Reading a nanobody interface on a DUF1905 domain-containing protein

The binder covers a surface of this DUF1905 domain-containing protein made of its N-terminal residues, the strand that follows them and a short, largely hydrophobic helix, with polar and charged side chains around the edge. The binder is a nanobody, and it meets this surface with all three CDRs and part of its framework.

Target sequence: MPEFHAEVRTEARANPFIELPEAMVLALGAGKRPPLKTTINGVPYRTRVAVYGGKYYLGLRQDVVKATGAVPGSTARISLELDEAPREVEVPADLARALAATPDAKAAFDGLAFTHRKEYVRWVEEAKRLETRRTRIARMVVMLQQGVKTPG

Starting nanobody: QVQLVESGGGSVQAGGSLRLSCAASGSTSNIYVMGWFRQAPGKEREGVAALNVRGGRTYYADSVKGRFTVSLDNAKNTVYLQMNSLKPEDTALYYCAAIPLYTRGNTRRISAAYWGQGTQVTVSA

Computed backbone of the complex, before any changes:
């Protein structure tokens, strides 16, 4: 989206923030808490829209305030865009082999939304022990056969 | 001060098509984003399709991608929503909204959105 300016505000018990209109947040087509790619005073910053009291905010952590100079009471120069996850999910070889061995699970996986595919792959990859990883791969195949869209 | 008038709503059977129009009048030179929103009974308002007026970038809810197309006629200050392959779950009150960007000193700021009154779309099975 084209660049705009906004006042950096603060209130008790909150990080500094920039308020965004509801219509602008919803217009992105990704619900009330879309993930954003932003620049603030020319500095890249990725964050998710925060919702409090029916209003929508771009929250600024203290390290971000320091890096951008967007202090409370200042006017910040902002660009923002929907932060879309990559459409392709890299499937590790062991998981790919298990899916290929089970055509109905493979078809179910390929039919999932991108975010659900990413969640399943992340769930398998988060296993630190090989035994846990193998168990999750086997469980994933069964859950896909049952029409389960996420690992939980 | 922007006034928005929606038109093109109505009743259609599933699989049908409708085209919504939203004509903007008043101080329209500063519109930043225009878009379509909907609210079904008992549900929260959701974004359907929108565009950035200057950049032409478009946005769609996942539920309407590939079926709906938003477009802008700059000469008429009118945004359209072409709705194809309509489903009963598309039944809602459809709103147009415009987000202006106004100049204050050497800054350009977003103000509150202007909303139309809505146009009803009803899709029967």
């Amino acid at each position: 989206m084209p660049e705009f300016h906004a006042e950096v505000r603060t209130e008790a018990r909150a990080n500094p923030f920039i308020e965004l209109p509801e219509a602008m947040v919803l217009a992105l087509g990704a619900g009330k808490r879309p993930p954003l790619k932003t620049t603030i005073n020319g500095v890249p910053y990725r964050t998710r829209v925060a919702v409090y009291g029916g209003k929508y905010y771009l929250g600024l952590r203290q390290d971000v305030v320091k890096a951008t100079g967007a202090v409370p009471g200042s006017t910040a120069r902002i660009s923002l865009e929907l932060d879309e996850a990559p459409r392709e999910v890299e499937v590790p070889a062991d998981l790919a082999r298990a899916l290929a061995a089970t055509p109905d699970a493979k078809a179910a996986f390929d039919g999932l939304a991108f975010t659900h595919r990413k969640e399943y792959v992340r769930w398998v990859e988060e296993a630190k022990r090989l035994e846990t990883r193998r168990t999750r791969i086997a469980r994933m195949v069964v859950m896909l056969q049952q029409g389960v869209k996420t690992p939980g | 001060q922007v006034q928005l008038v929606e038109s093109g709503g109505g009743s259609v059977q599933a699989g049908g098509s409708l085209r919504l129009s939203c004509a903007a009048s008043g101080s329209t030179s500063n519109i930043y984003v225009m878009g379509w929103f909907r609210q079904a009974p008992g549900k929260e308002r959701e974004g359907v399709a929108a565009l950035n007026v200057r950049g032409g970038r478009t946005y769609y809810a996942d539920s309407v991608k590939g079926r709906f197309t938003v477009s802008l006629d700059n000469a008429k200050n009118t945004v359209y929503l072409q709705m194809n392959s309509l489903k009963p779950e598309d039944t809602a009150l459809y709103y147009c909204a415009a987000i202006p960007l106004y100049t204050r000193g050497n800054t350009r700021r977003i103000s509150a959105a202007y909303w139309g009154q809505g146009t009803q779309v009803t899709v029967s099975a």

All structures and binding effects here are computed, and none is an experimental measurement. Numbering runs sequentially along each chain, without an antibody scheme. Each mutant is built from and compared with the working design, meaning the best one so far.

The first mutant is Arg109Pro in CDR3, and the modelled interaction stays about the same. The arginine lies against target His5 and hydrogen bonds to target Thr75, whereas proline touches target Ala6 and Glu7. The pose shifts, with binder Tyr32 losing its hydrogen bond and binder Val33 moving from the target's N-terminus to its helix. Gains and losses may cancel, and the starting sequence remains the working design.

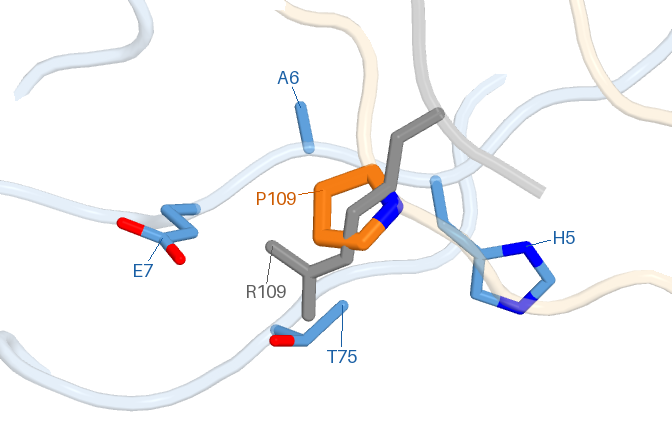
Arg109Pro near target His5, Ala6, Glu7 and Thr75, with the old side chain in gray, the new one in orange and target residues in blue. These views use one predicted model apiece and draw its polar contacts as dashes; the text follows the consensus of the predictions, so the two can differ.

Tyr32Gly in CDR1 makes the modelled interaction much weaker. The tyrosine rests against target Met1, Pro2 and Met24 and hydrogen bonds to the Pro2 backbone. With glycine there is no reliable bound arrangement, probably because this hydrophobic patch loses its cover and the loop becomes more flexible.

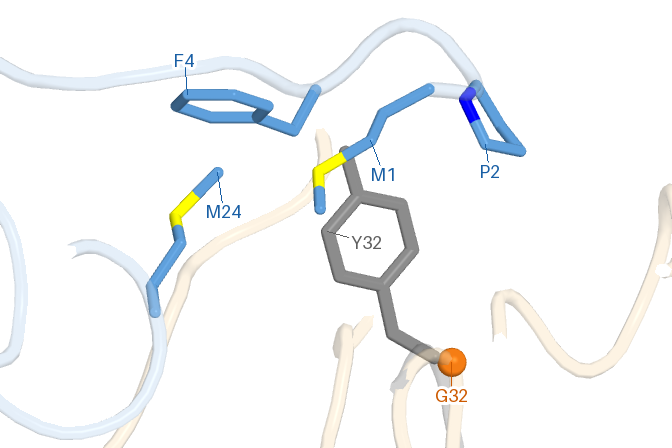
Tyr32Gly laid onto the earlier pose, beside target Met1, Pro2, Phe4 and Met24.

With Tyr32Phe, the modelled interaction is essentially unchanged. Phenylalanine keeps contact with target Pro2 and Met24 but loses Met1 and the hydrogen bond, while binder Tyr59 gains a hydrogen bond to the target Met1 backbone. This suggests that hydrophobic bulk matters more here than the hydroxyl. The working design keeps tyrosine.

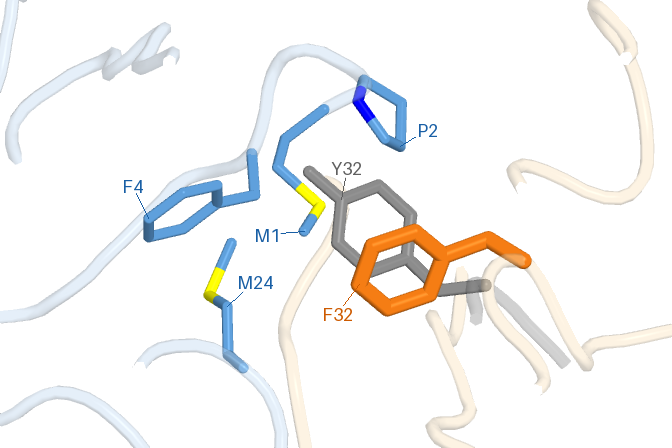
Tyr32Phe beside target Met1, Pro2, Phe4 and Met24.

Combining Tyr59Glu in CDR2 with Arg108Ile and Ile110Asn in CDR3 weakens the modelled interaction sharply. Binder Tyr59 contacts target Met1, Leu28 and Glu81, binder Arg108 pairs through its backbone with target His5, and binder Ile110 sits against target Phe4, Pro21 and Met24. The mutant cannot be placed with confidence. A glutamate next to target Glu81 and a polar amide on a greasy patch are both plausible causes.

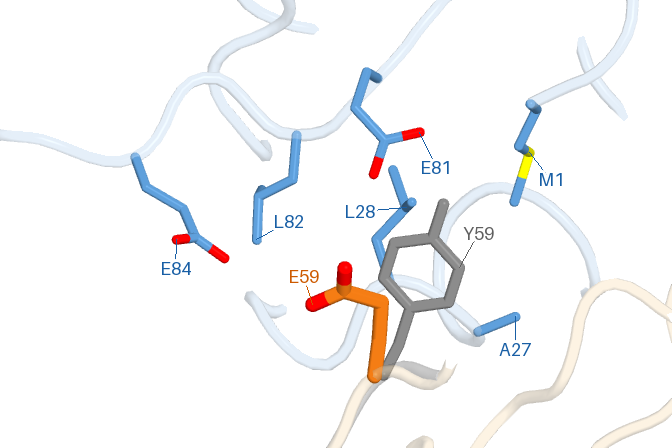
Tyr59Glu laid onto the earlier pose, near target Met1, Leu28, Glu81 and Glu84.

The modelled interaction gets weaker with Arg57Gln and Tyr59Lys in CDR2 plus Asn106Ser in CDR3. Binder Arg57 forms salt bridges with target Glu81 and Glu84, and glutamine finds no lasting contact. Lysine at 59 pairs with target Glu84 but gives up the tyrosine's packing and its hydrogen bond to Glu81. Binder position 106 only grazes target His5 in either form, so the CDR2 substitutions are the likelier cause.

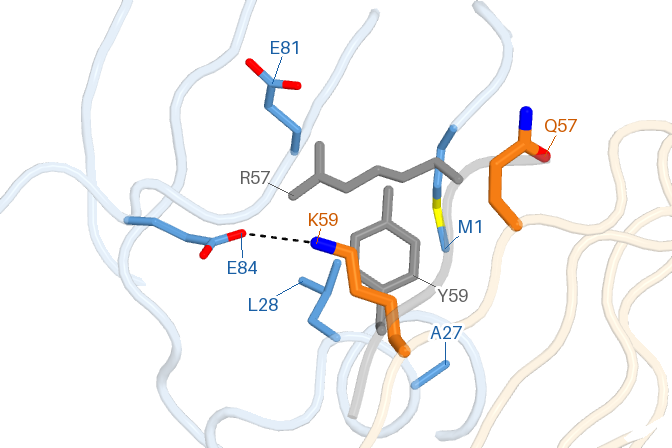
Tyr59Lys and Arg57Gln near target Met1, Leu28, Glu81 and Glu84.

Arg57Lys, Tyr59Lys and Arg109Phe together leave the modelled interaction about level. Binder position 57 again loses its salt bridges, and Lys59 again reaches target Glu84. Phenylalanine trades the arginine's hydrogen bond for contact across target His5, Ala6 and Thr75. That packing, or the retained positive charge at 57, may explain why this mutant fares better than the previous one. None of its substitutions is kept.

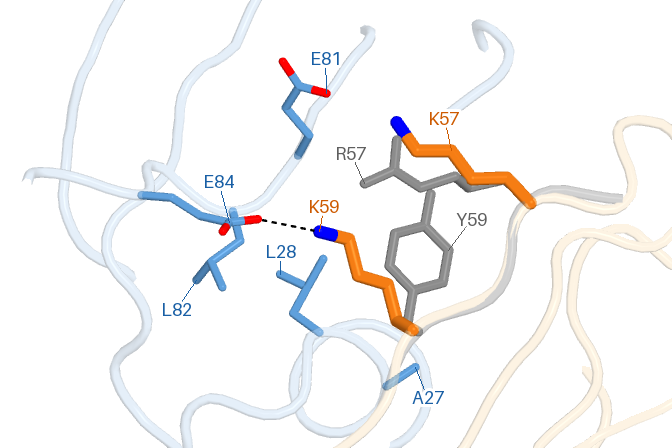
Tyr59Lys and Arg57Lys near target Leu28, Glu81 and Glu84, with the old binder laid onto the new pose.

A mutant carrying Arg57Lys with the CDR3 substitutions Ile99Gly and Ser111Phe has a far weaker modelled interaction. No dependable pose emerges. Glycine removes a side chain that covers target Ala23 and Met24, and phenylalanine adds bulk where serine only brushes target Pro21. Since Arg57Lys also appears in the preceding neutral mutant, a cavity or crowding in CDR3 seems the better explanation.

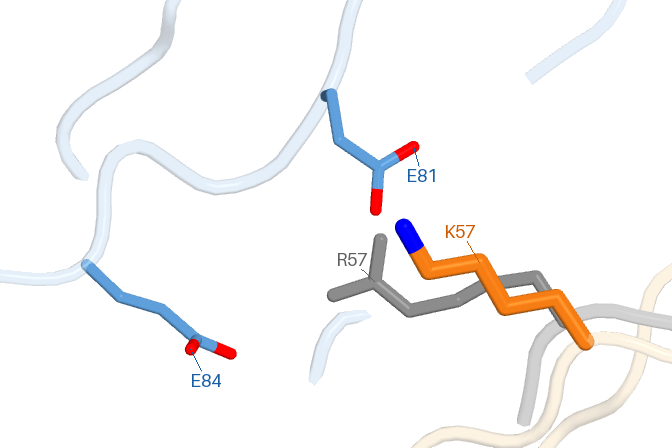
Arg57Lys laid onto the earlier pose, beside target Glu81 and Glu84.

When Thr107Gly, Arg109Pro and Ile110Leu enter CDR3 together, the modelled interaction becomes much weaker. The original residues span target His5, Thr75 and the patch around Phe4, and the mutant has no convincing placement. Glycine and proline now flank binder Arg108, so they may disturb its backbone pairing with target His5, even though the proline is tolerated alone.

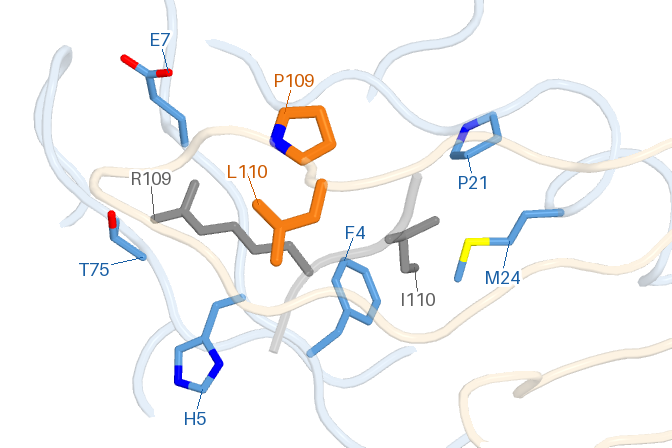
Ile110Leu and Arg109Pro laid onto the earlier pose, near target Phe4, His5, Pro21, Met24 and Thr75.

Ile110Leu by itself makes the modelled interaction stronger. Leucine touches the same target residues as isoleucine, namely Phe4, Pro21 and Met24, while binder Tyr32 and Val33 lose some packing. The contacts do not explain the gain, though moving the branch point away from the backbone may improve the fit. Leu110 joins the working design, and the previous mutant's loss now points to its other substitutions or to the combination.

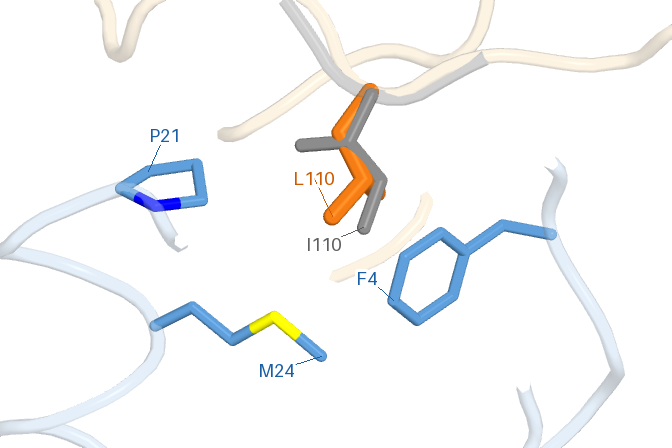
Ile110Leu beside target Phe4, Pro21 and Met24.

On this background, Asn52Thr and Tyr59Asn in CDR2, along with Arg109Lys, greatly weaken the modelled interaction. Threonine keeps target Met1 but loses Pro2. Asparagine at 59 keeps target Leu28 but loses Met1 and Glu81, and lysine stays on target His5 without the hydrogen bond to Thr75. Every altered site gives something up, so no single substitution can be blamed.

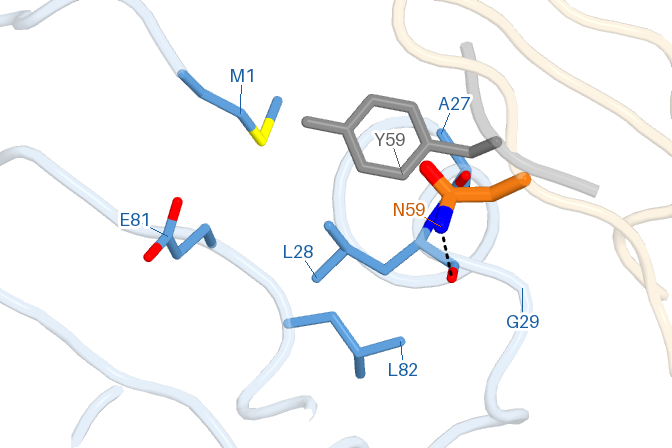
Tyr59Asn near target Met1, Ala27, Leu28 and Glu81.

The modelled interaction gets stronger when Asn52Ile is combined with Ala112Ser and Ala113Asp in CDR3. Binder Ala113 hardly reaches target Ala23, but aspartate lies against target Pro21 and Ala23 and hydrogen bonds to the backbone of Glu22 and Ala23. Backbone NH groups at the start of a helix are good partners for a carboxylate, which may outweigh repulsion from the nearby side chain of target Glu22.

In the same mutant, isoleucine offers target Met1 and Pro2 a more hydrophobic partner than asparagine, while the serine makes no consistent contact. Binder Tyr32 regains target Met24, and framework Arg45 gains target Leu26. The aspartate has the clearest new contacts, but its contribution is not isolated. All three substitutions pass into the working design.

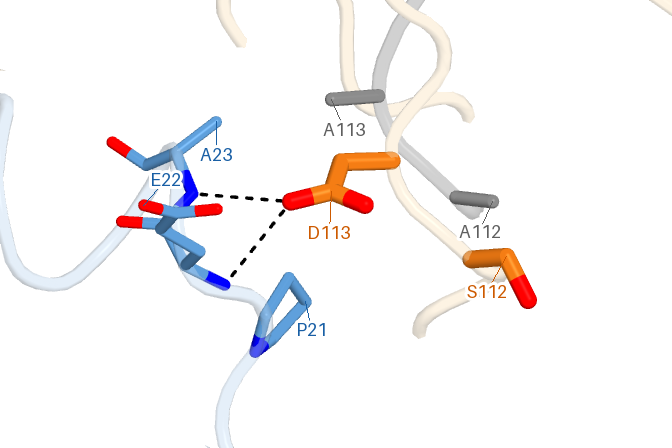
Ala113Asp and Ala112Ser beside target Pro21, Glu22 and Ala23.

Tyr32Leu, Ile99Arg and Arg108Lys give a much weaker modelled interaction. In the working design, Tyr32 covers target Pro2, Phe4 and Met24, and Ile99 covers target Pro21, Ala23 and Met24. The mutant's pose is unresolved. Forcing a charged arginine onto that nonpolar surface is the leading suspect, since leucine stays hydrophobic and lysine could in principle preserve the backbone bonding of position 108 to target His5.

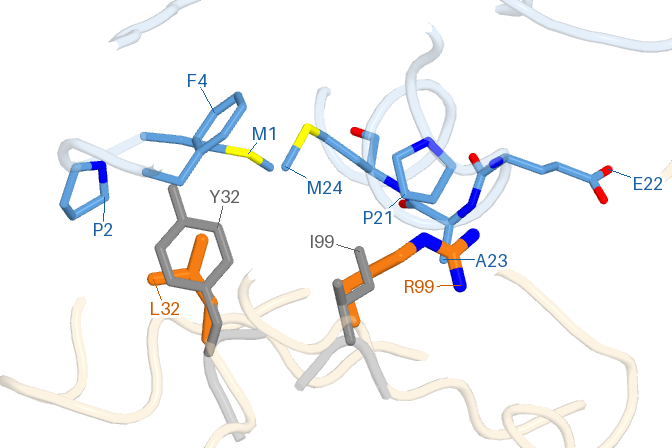
Ile99Arg and Tyr32Leu laid onto the earlier pose, near target Pro2, Phe4, Pro21, Ala23 and Met24.

With Asp113Phe alone, the modelled interaction weakens drastically. Phenylalanine cannot accept the hydrogen bonds that aspartate takes from the backbone of target Glu22 and Ala23, and no trustworthy pose remains. Earlier designs dock with alanine here, so the ring's bulk probably adds to the cost of losing those bonds.

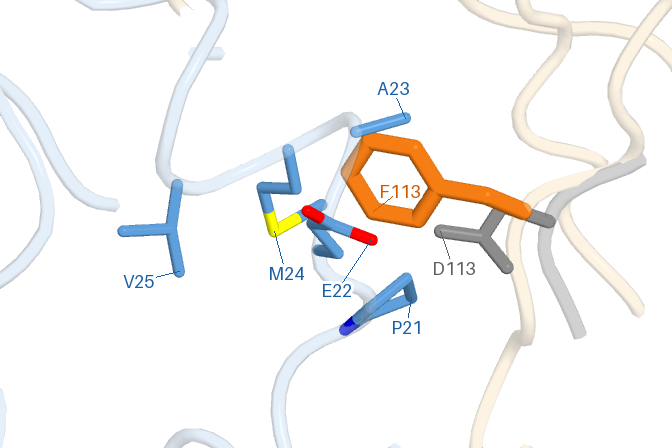
Asp113Phe laid onto the earlier pose, beside target Pro21, Glu22, Ala23 and Met24.

Arg109Trp makes little difference to the modelled interaction. The arginine hydrogen bonds to target Thr75, while tryptophan spreads over target His5, Ala6, Glu7 and Thr75. However, binder Tyr32 and Leu101 lose target Phe4, and binder Arg45 loses target Leu26. Broader local contact seems to be offset elsewhere, and arginine stays.

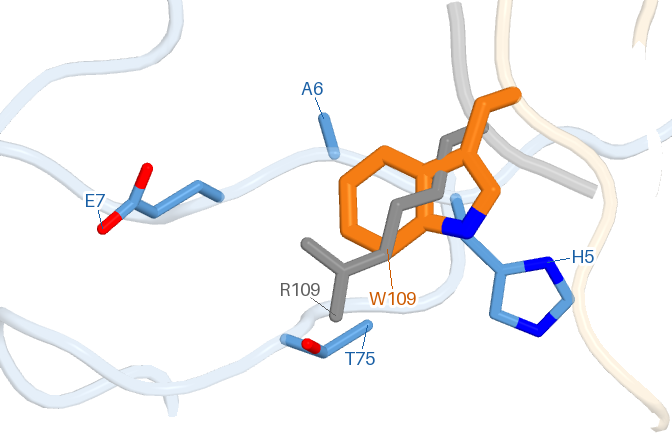
Arg109Trp beside target His5, Ala6, Glu7 and Thr75.

The modelled interaction holds roughly steady with Tyr32Ile. Isoleucine still touches target Pro2, but loses the backbone hydrogen bond and the contacts with Phe4 and Met24. Binder Val33 picks up target Met1, while some packing is lost elsewhere. Read alongside the glycine and phenylalanine mutants, this suggests that position 32 needs a substantial hydrophobic side chain but not necessarily a ring. Tyrosine is retained.

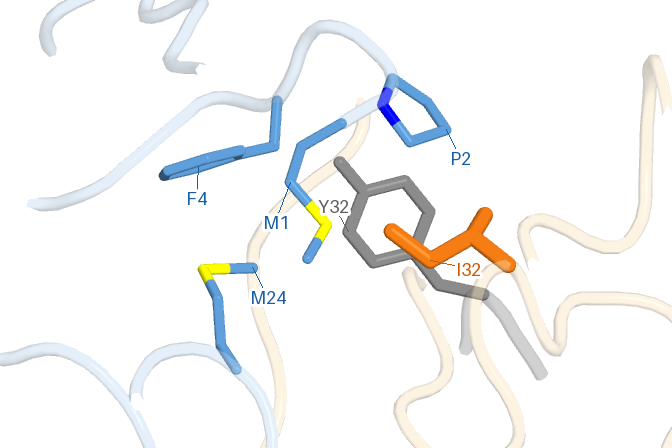
Tyr32Ile beside target Met1, Pro2, Phe4 and Met24.

Ala97Tyr, at the base of CDR3, leaves the modelled interaction far weaker. Alanine makes only glancing contact with target Ala23, and the tyrosine mutant settles into no clear binding position. There is probably too little room for a ring between the nanobody and the helix.

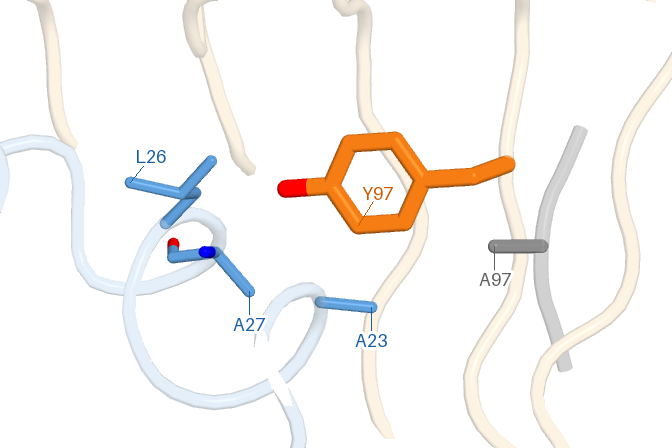
Ala97Tyr near target Ala23, Leu26 and Ala27.

For Ile99Phe, the modelled interaction is much weaker. Isoleucine fits against target Pro21, Ala23 and Met24, whereas phenylalanine yields no credible complex. Both are hydrophobic, so size and shape appear to matter at this site.

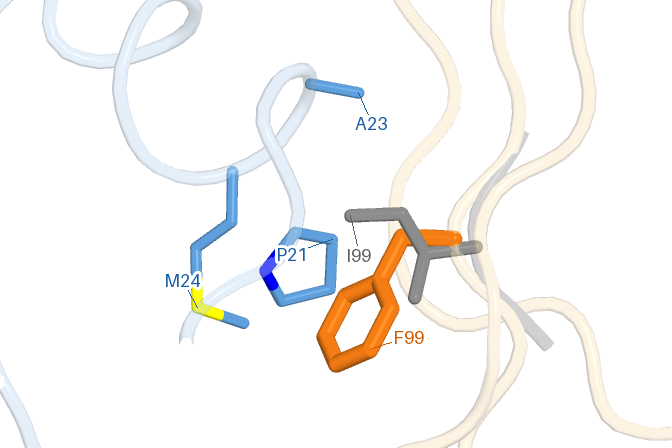
Ile99Phe laid onto the earlier pose, beside target Pro21, Ala23 and Met24.

The best design overall carries Asn52Ile, Ile110Leu, Ala112Ser and Ala113Asp. Its modelled interaction is much stronger than that of the starting nanobody, and its interface is predicted with confidence.

Final nanobody: QVQLVESGGGSVQAGGSLRLSCAASGSTSNIYVMGWFRQAPGKEREGVAALIVRGGRTYYADSVKGRFTVSLDNAKNTVYLQMNSLKPEDTALYYCAAIPLYTRGNTRRLSSDYWGQGTQVTVSA

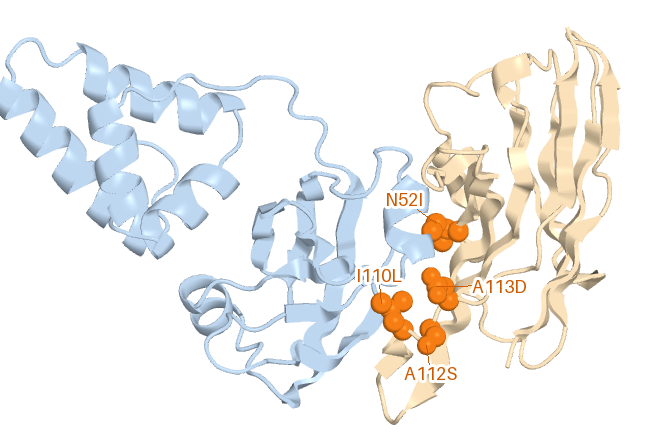
The final complex, with the target in pale blue, the binder in pale orange and the side chains that differ from the start as orange spheres.

For this target, the predictions favor well-fitted hydrophobic cover over the N-terminal residues and the helix. On the binder, that means leucine at 110 and isoleucine at 99 around target Pro21 and Met24, and tyrosine, phenylalanine or isoleucine at 32 against target Pro2. Binder Ile52 suits target Met1 and Pro2, though it is never tested alone. Framework Phe37 and Trp115 also cover the helix, but are never varied.

Among polar contacts, the predictions favor aspartate at binder position 113 to meet the backbone at the start of the target helix, and a CDR3 conformation that lets positions 108 and 110 pair with the backbone of target His5. Binder Tyr59 and Arg57 are reasonable partners for target Glu81, although the evidence comes only from combined substitutions. Binder position 109 is permissive, accepting proline or tryptophan alone without a clear gain.

The predictions argue against glycine at binder position 32 and against aromatic rings at 97, 99 or 113. Less directly, they also disfavor glycine or a charge at 99, a polar side chain at 110, and glycine at 107 combined with proline at 109.